# Nanobody mutations at a LytTr domain interface

The target was a LytTr DNA-binding domain-containing protein from Dyadobacter.

Target sequence: MHPKTSSFARMIDISKKIPLRNKGKLEYLPIENVEHIEAARNYSIIHALNGTNWVSSKTLQAFDDLLNPSSQFLRLHRSYLVNLSLIVDCFYENDSFVVLLRNQKKIRVARRHIKRVRSTVMNVNCT

Starting nanobody, numbered sequentially rather than by an antibody scheme: QVQLQESGGGLVQAGGSLRLSCAASGRTFSDLNMGWFRQAPGKEREFVAAIGGDVDYRKYVDSVKGRFTISRDNSKNTVYLEMNSLKPEDTAVYYCGAARATAGLISLLKNYDYWGQGTQVTVSS

The two are predicted to dock like this:
């Protein structure tokens, strides 16, 4: 058997894991262990629960497209995609809507996303 | 598995104070988000207060801010709710809940997997 499917898309679909490189070595990170993914110029930084991170040549939009159907991740603005299970609270601060993560990081939600983000965060637990 | 036991409820006059305790056993307490919820007759169970496990964060429903204080003592596996300036509308069964740190919003009832039996708080006029 010689699979020709894109390993990035197929790995997420089959195994619920993201294939990532660490020091040239291919590793697999379970989706549930991803804390957030951050855009950095031409690439993405994947932050894990244990503090480890990886650099990926995939854009944040590519991760958003692949992970959004799982209902486990939420795009907060052009630079941040976060794991819903790690959102501790959300509130307004200085006219910005912010999301508080388990590691005490605050991430500002882009104005155009606020309604969708609030709805998603509340409705994941209500419907 | 986590087992929770509330105590400290009772009858108190308006303006009075009570301190509720919730003792937890089983799983590692420090990893759990702990919350207090209450249910008045004929009403849905509602959020009162929560305190993070591995995040130093507390949240309160607006109606109790300034009157109630949630705290925890990890050495005793216990969470507390100190209730001051009690009002008749605070009358309810108070439930202690526990959630894993990765369960999402600390204020949402659905995110809590473990519950105590409840303790009655009655505030008379």
């Amino acid at each position: 058997m010689h699979p020709k499917t894109s390993s990035f898309a197929r790995m997420i679909d089959i195994s619920k894991k993201i294939p990532l490189r660490n020091k040239g070595k291919l590793e697999y990170l379970p989706i549930e262990n991803v804390e957030h993914i951050e855009a950095a110029r031409n690439y993405s930084i994947i932050h894990a629960l244990n503090g480890t991170n990886w650099v990926s040549s995939k854009t944040l939009q590519a991760f958003d497209d692949l992970l959004n159907p799982s209902s486990q991740f939420l795009r907060l603005h052009r630079s941040y995609l976060v794991n819903l299970s790690l959102i501790v609270d959300c509130f307004y601060e200085n006219d910005s809507f912010v999301v508080l993560l388990r590691n005490q990081k605050k991430i500002r939600v882009a104005r155009r996303h606020i309604k969708r983000v609030r709805s998603t965060v509340m409705n994941v637990n209500c419907t | 598995q986590v087992q929770l036991q509330e105590s400290g409820g009772g009858l108190v006059q308006a303006g009075g104070s009570l301190r509720l305790s919730c003792a937890a056993s089983g799983r590692t307490f420090s990893d759990l988000n702990m919350g207090w919820f209450r249910q008045a007759p004929g009403k849905e169970r509602e959020f009162v207060a929560a305190i993070g496990g591995d995040v130093d964060y507390r949240k309160y429903v607006d109606s109790v801010k300034g009157r109630f204080t949630i705290s925890r003592d990890n050495s005793k596996n216990t969470v507390y709710l100190e209730m001051n300036s009690l009002k008749p509308e605070d009358t309810a069964v108070y439930y202690c809940g526990a959630a894993r740190a990765t369960a999402g919003l600390i204020s949402l009832l659905k995110n809590y997997d473990y519950w105590g039996q409840g303790t009655q708080v009655t505030v008379s006029s």

All structures and binding outcomes described here are computational predictions, and none comes from an assay.

## Side chains of CDR2 and CDR3

The first trial introduced K59Q+K110A, a variant one would expect to bind much more weakly than the starting design. In CDR2, K59 had packed against target D89 and formed a salt bridge with it, while K110 in CDR3 had hydrogen-bonded to the backbone of target V124. Glutamine cannot supply the charge, and alanine has no side-chain donor. The variant had no reliable modelled pose, and either loss could have been responsible.

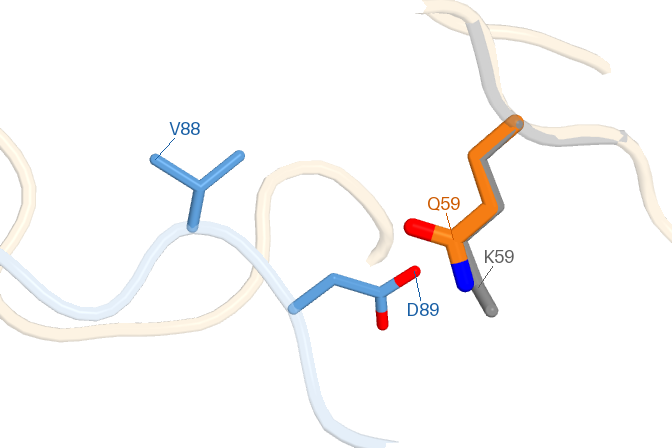
K59Q near target V88 and D89, with the variant laid onto the earlier pose; in the close-ups, old side chains are gray, new ones orange and target residues blue. The close-ups each come from a single predicted structure, whose polar contacts are dashed; the description keeps to bonds found in a majority of the models.

The second trial, A101T+K110R, was predicted to leave the binder less able to bind the target. A101 in CDR3 had rested against target R102, and threonine added a branch and a hydroxyl there. Arginine kept the charge of K110, but its broad guanidinium group may have suited the backbone of target V124 less well. No dependable pose emerged to test that idea.

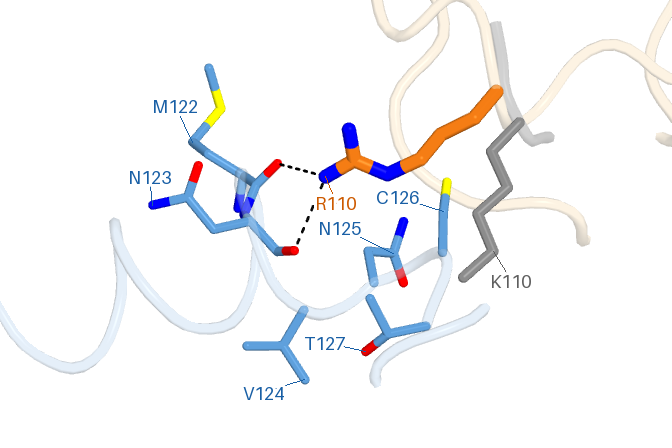
K110R beside the target segment from M122 to T127.

In the third trial, the binder with L105Y+N111R was predicted to fall far short of the current lead, still the starting design. L105 in CDR3 had packed against target I87, D89 and V121 and made a main-chain hydrogen bond with I87, whereas N111 had no persistent contact. The variant could not be placed with confidence. A tyrosine ring may have been too large for the leucine's site, although the added arginine could also have contributed.

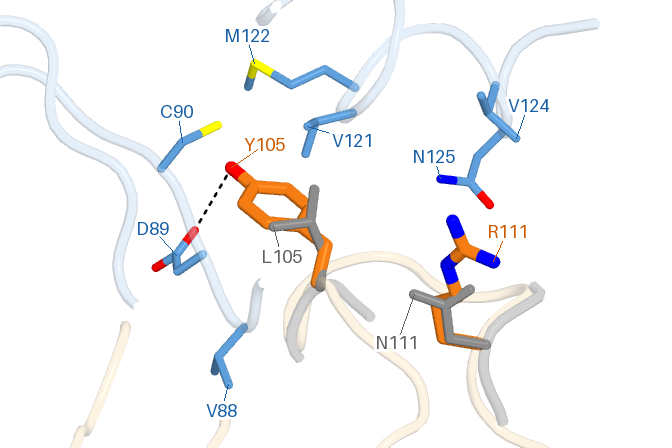
L105Y+N111R with target V88, D89, C90, V121, M122, V124 and N125.

The fourth trial combined R100V+A101T, and one would expect far weaker binding than with the current lead. Binder R100 had made no lasting contact with the target, and A101 had leaned on target R102. The variant's pose was uncertain, and the old contacts did little to explain so large a drop. One possibility was that R100 helped to hold CDR3 in shape.

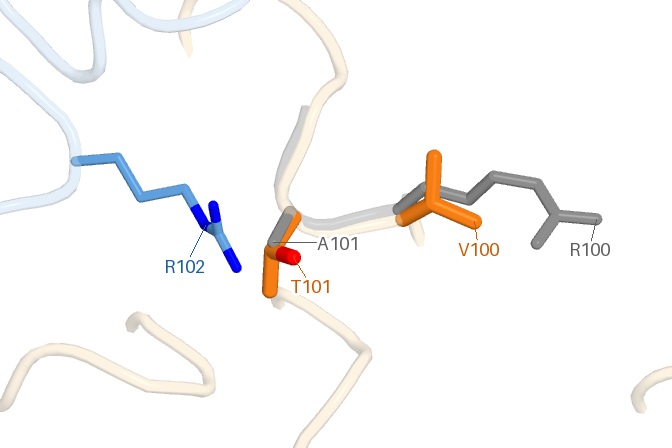
R100V+A101T near target R102, with the variant laid onto the earlier pose.

## The surface around target V88, R102 and Q104

The fifth trial, V55I+S107G, was predicted to leave the binder better able to bind. V55 in CDR2 had packed against target V88 and Q104, and the longer isoleucine kept those contacts while also reaching target R102. Position 107 in CDR3 made no sustained contact as either serine or glycine. Elsewhere, A101 lost its packing against target R102, and L105 lost both its packing and its hydrogen bond with target I87. Fuller apolar packing at 55 or a more flexible CDR3 may have outweighed these losses. Both mutations were carried forward into the current lead.

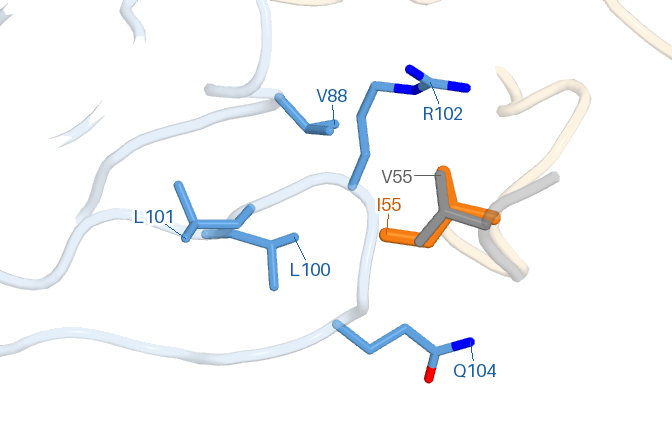
V55I among target V88, L100, L101, R102 and Q104.

In the sixth trial, the binder with A101T+A103G was predicted to roughly match the current lead. Threonine at 101 only grazed target S85 and R102, as alanine had. A103, also in CDR3, had brushed target N125 and C126, and glycine brushed C126 alone, while binder I106 gained packing against target D89. Neither mutation was retained. The tolerance of A101T here suggested that its partners, K110R and R100V, had caused the earlier declines, although the background had since changed.

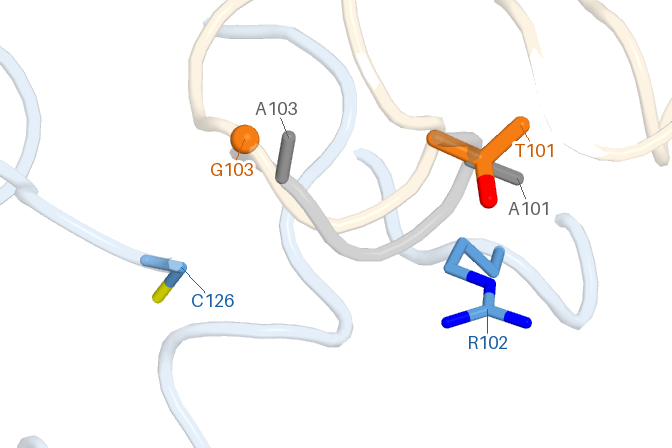
A101T+A103G with target R102 and C126.

The seventh trial made D54E+D56E in CDR2, and one would expect this variant to bind about as tightly as the current lead. E54 preserved the salt bridge from D54 to target R102, and E56, like D56, was only in marginal contact with target Q104. In CDR3, T102 gained packing against target L86, and G104 and L105 gained main-chain hydrogen bonds with target S85 and I87, respectively, but L108 lost its packing against target M122. The site appeared to accept an acid of either length at 54. The current lead was unchanged.

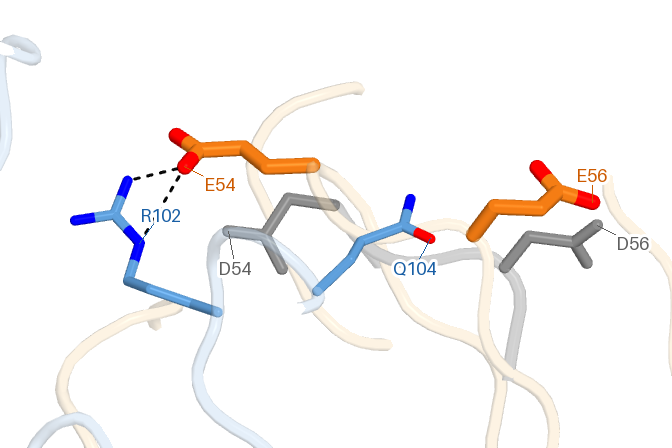
D54E+D56E with target R102 and Q104.

## The middle of CDR3

The eighth trial, L105Q+K110R, was predicted to leave the binder much less able to bind. In the current lead, L105 packed against target D89, V121 and M122, and K110 against target N123. Glutamine would have set a polar amide against a largely hydrophobic patch, a plausible reason why no convincing pose was found. However, K110R had already appeared in a variant predicted to bind more weakly, so the loss could not be assigned to position 105 alone.

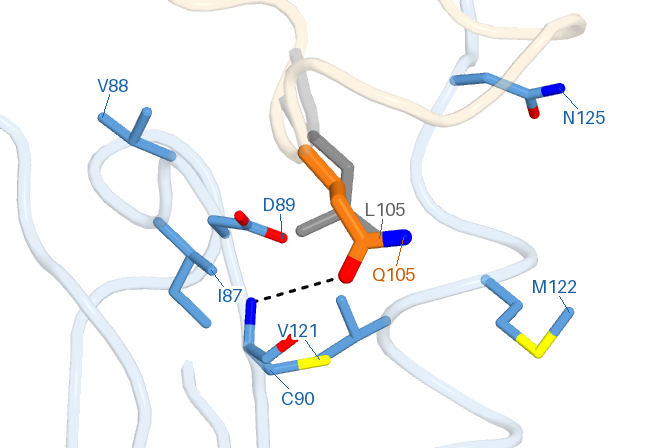
L105Q with target I87, V88, D89, C90, V121, M122 and N125.

In the ninth trial, the binder with T102G+L105P was predicted to outbind the current lead. Binder T102 had packed against target R102, whereas glycine made only glancing contact with that residue and S85. The pose shifted, and P105 packed against target L84, I87 and V121, where leucine had met D89, V121 and M122. Binder Y57 also gained packing against target F91, and L108 against target N123.

Unlike tyrosine or glutamine, proline is both compact and apolar, which probably suited these aliphatic neighbors. Its ring also restrains the backbone, while glycine at 102 may have let the loop adjust. The two contributions could not be separated, and the pair became part of the current lead.

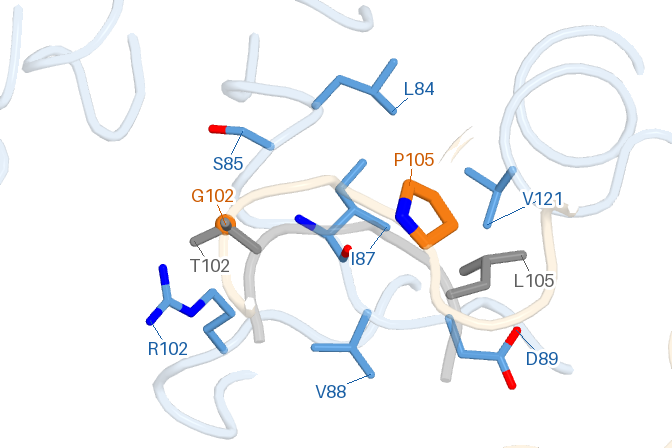
T102G+L105P with target L84, S85, I87, V88, D89, R102 and V121.

## Positions near target R102

The tenth trial introduced G52P+A101V, a variant one would expect to bind more tightly than the current lead. G52 in CDR2 had no regular contact, and proline lightly touched target V88. At 101, a faint contact with target R102 became packing, although I55 no longer packed against that arginine. Valine is similar in size to the threonine tried earlier but wholly apolar, and may have better matched the aliphatic stem of the arginine. Proline may also have stiffened CDR2. Both mutations were carried forward.

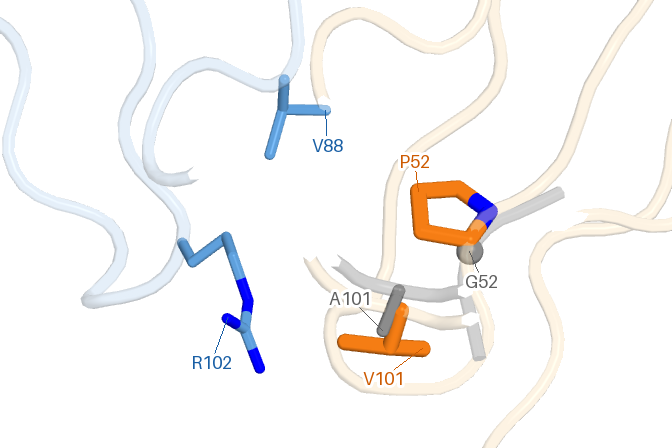
G52P+A101V with target V88 and R102.

The eleventh trial, N33D+A103S, was predicted to leave the binder about as able to bind as before. Neither N33 in CDR1 nor A103 had been in steady contact with the target. D33 formed a salt bridge with target R102, S103 skimmed target S85, and binder G104 gained a main-chain hydrogen bond with S85. The new polar contacts may have done little more than repay the cost of displacing water. The current lead was kept.

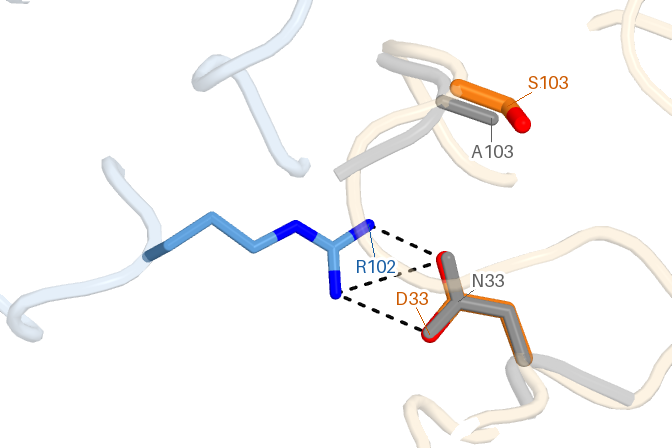
N33D+A103S near target R102.

## The CDR3 segment from 104 to 108

In the twelfth trial, the binder with G104F+L108F was predicted to underperform the current lead by a wide margin. G104 had lain lightly against target L84, S85 and I87. In a shifted pose, F104 packed against target I87, V88 and V121 and made a backbone hydrogen bond to N125. F108 packed against target M122 and N125, where leucine had covered V121, M122 and N123. Meanwhile, P105 lost its packing against target I87, and I106 its main-chain hydrogen bond with target V88. The rings thus seemed to gain their contacts by dislodging the center of the loop.

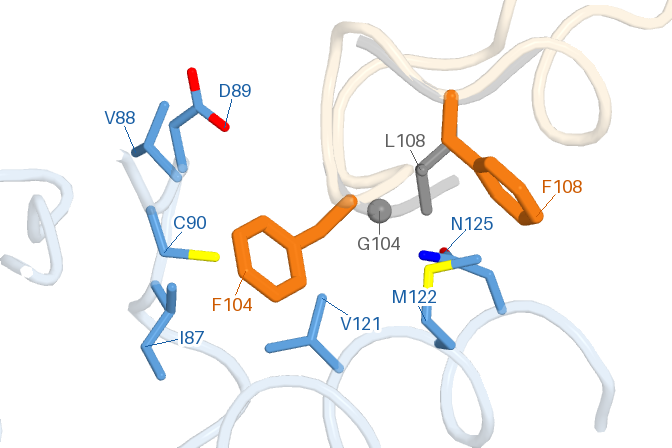
G104F+L108F with target I87, V88, D89, C90, V121, M122 and N125, with the old binder laid onto the new pose.

The thirteenth trial made G104Y+L108T, and one would expect much weaker binding than with the current lead. Tyrosine again put a ring where glycine had sat close to target L84, S85 and I87. Threonine, shorter and more polar than leucine, was probably less able to cover target V121, M122 and N123. These explanations remained tentative because the variant had no trustworthy pose.

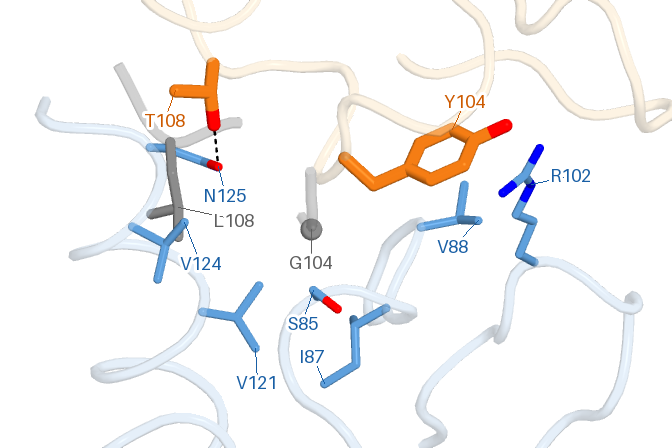
G104Y+L108T with target S85, I87, V88, R102, V121, V124 and N125.

The fourteenth trial, G104D+I106V, was predicted to leave the binder far less able to bind. I106 had packed against target V88 and hydrogen-bonded to it through the main chain. Valine could in principle keep that bond but offered less packing surface, while aspartate brought a charge near target L84 and I87. No well-defined pose was obtained. Aromatic and acidic replacements of G104 had all accompanied large predicted losses, suggesting a need for glycine's small size or backbone freedom, although none was tested alone.

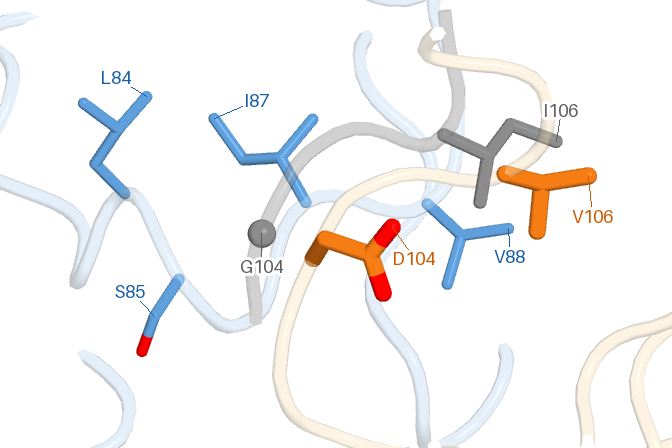
G104D+I106V with target L84, S85, I87 and V88.

## CDR1 and CDR2

In the fifteenth trial, the binder with N33D+R58T was predicted to bind about as well as the current lead. D33 again formed a salt bridge with target R102 that asparagine had lacked, and position 58 in CDR2 had no consistent contact before or after. Since binder D54 already paired with this arginine, another carboxylate may have had little to add. Neither mutation was adopted.

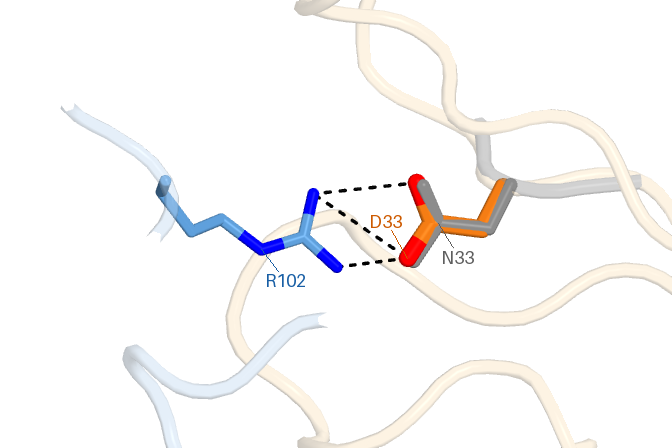
N33D near target R102.

## The interface as a whole

The best design overall came from the tenth trial and carried G52P+V55I+A101V+T102G+L105P+S107G. It was predicted to bind far better than the starting design, with a confidently modelled interface.

Final sequence: QVQLQESGGGLVQAGGSLRLSCAASGRTFSDLNMGWFRQAPGKEREFVAAIPGDIDYRKYVDSVKGRFTISRDNSKNTVYLEMNSLKPEDTAVYYCGAARVGAGPIGLLKNYDYWGQGTQVTVSS

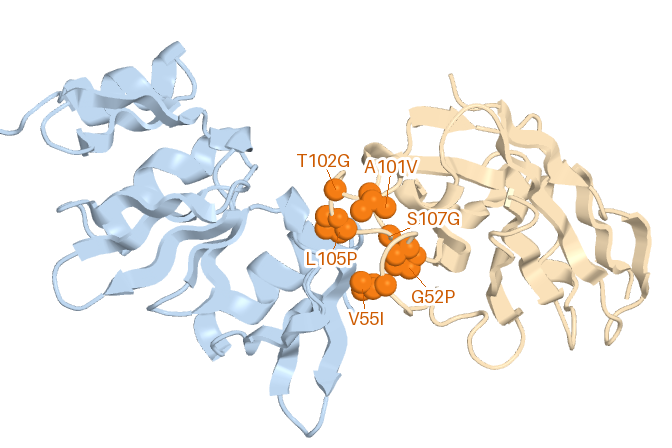
The final complex, with the target pale blue, the binder pale orange and the side chains that differ from the start shown as orange spheres.

The predictions favored a binder built around the target strand containing V88 and D89. In CDR2, this meant an aliphatic residue at 55 against target V88, L100 and Q104, and a tyrosine at 57 that covered target V88, D89, F91 and L100 while hydrogen-bonding to D89. Complementary charges flanked this patch, with K59 paired to target D89 and an acid at 54 paired to target R102.

In CDR3, the predictions favored apolar side chains of modest size. Valine at 101 lay against target R102, proline at 105 against I87 and V121, and leucine at 108 against V121, M122 and N123. Isoleucine at 106 held target V88 through both packing and a main-chain hydrogen bond. The preferred loop also had glycines at 102, 104 and 107.

The predictions disfavored variants that replaced G104, put an aromatic or polar residue at 105 or 108, shortened I106, or changed K59, R100 or K110, although each of these changes was seen only as part of a pair. An extra salt bridge to target R102 brought no predicted gain, and added contacts did not compensate when the center of CDR3 lost its hold on target I87 and V88.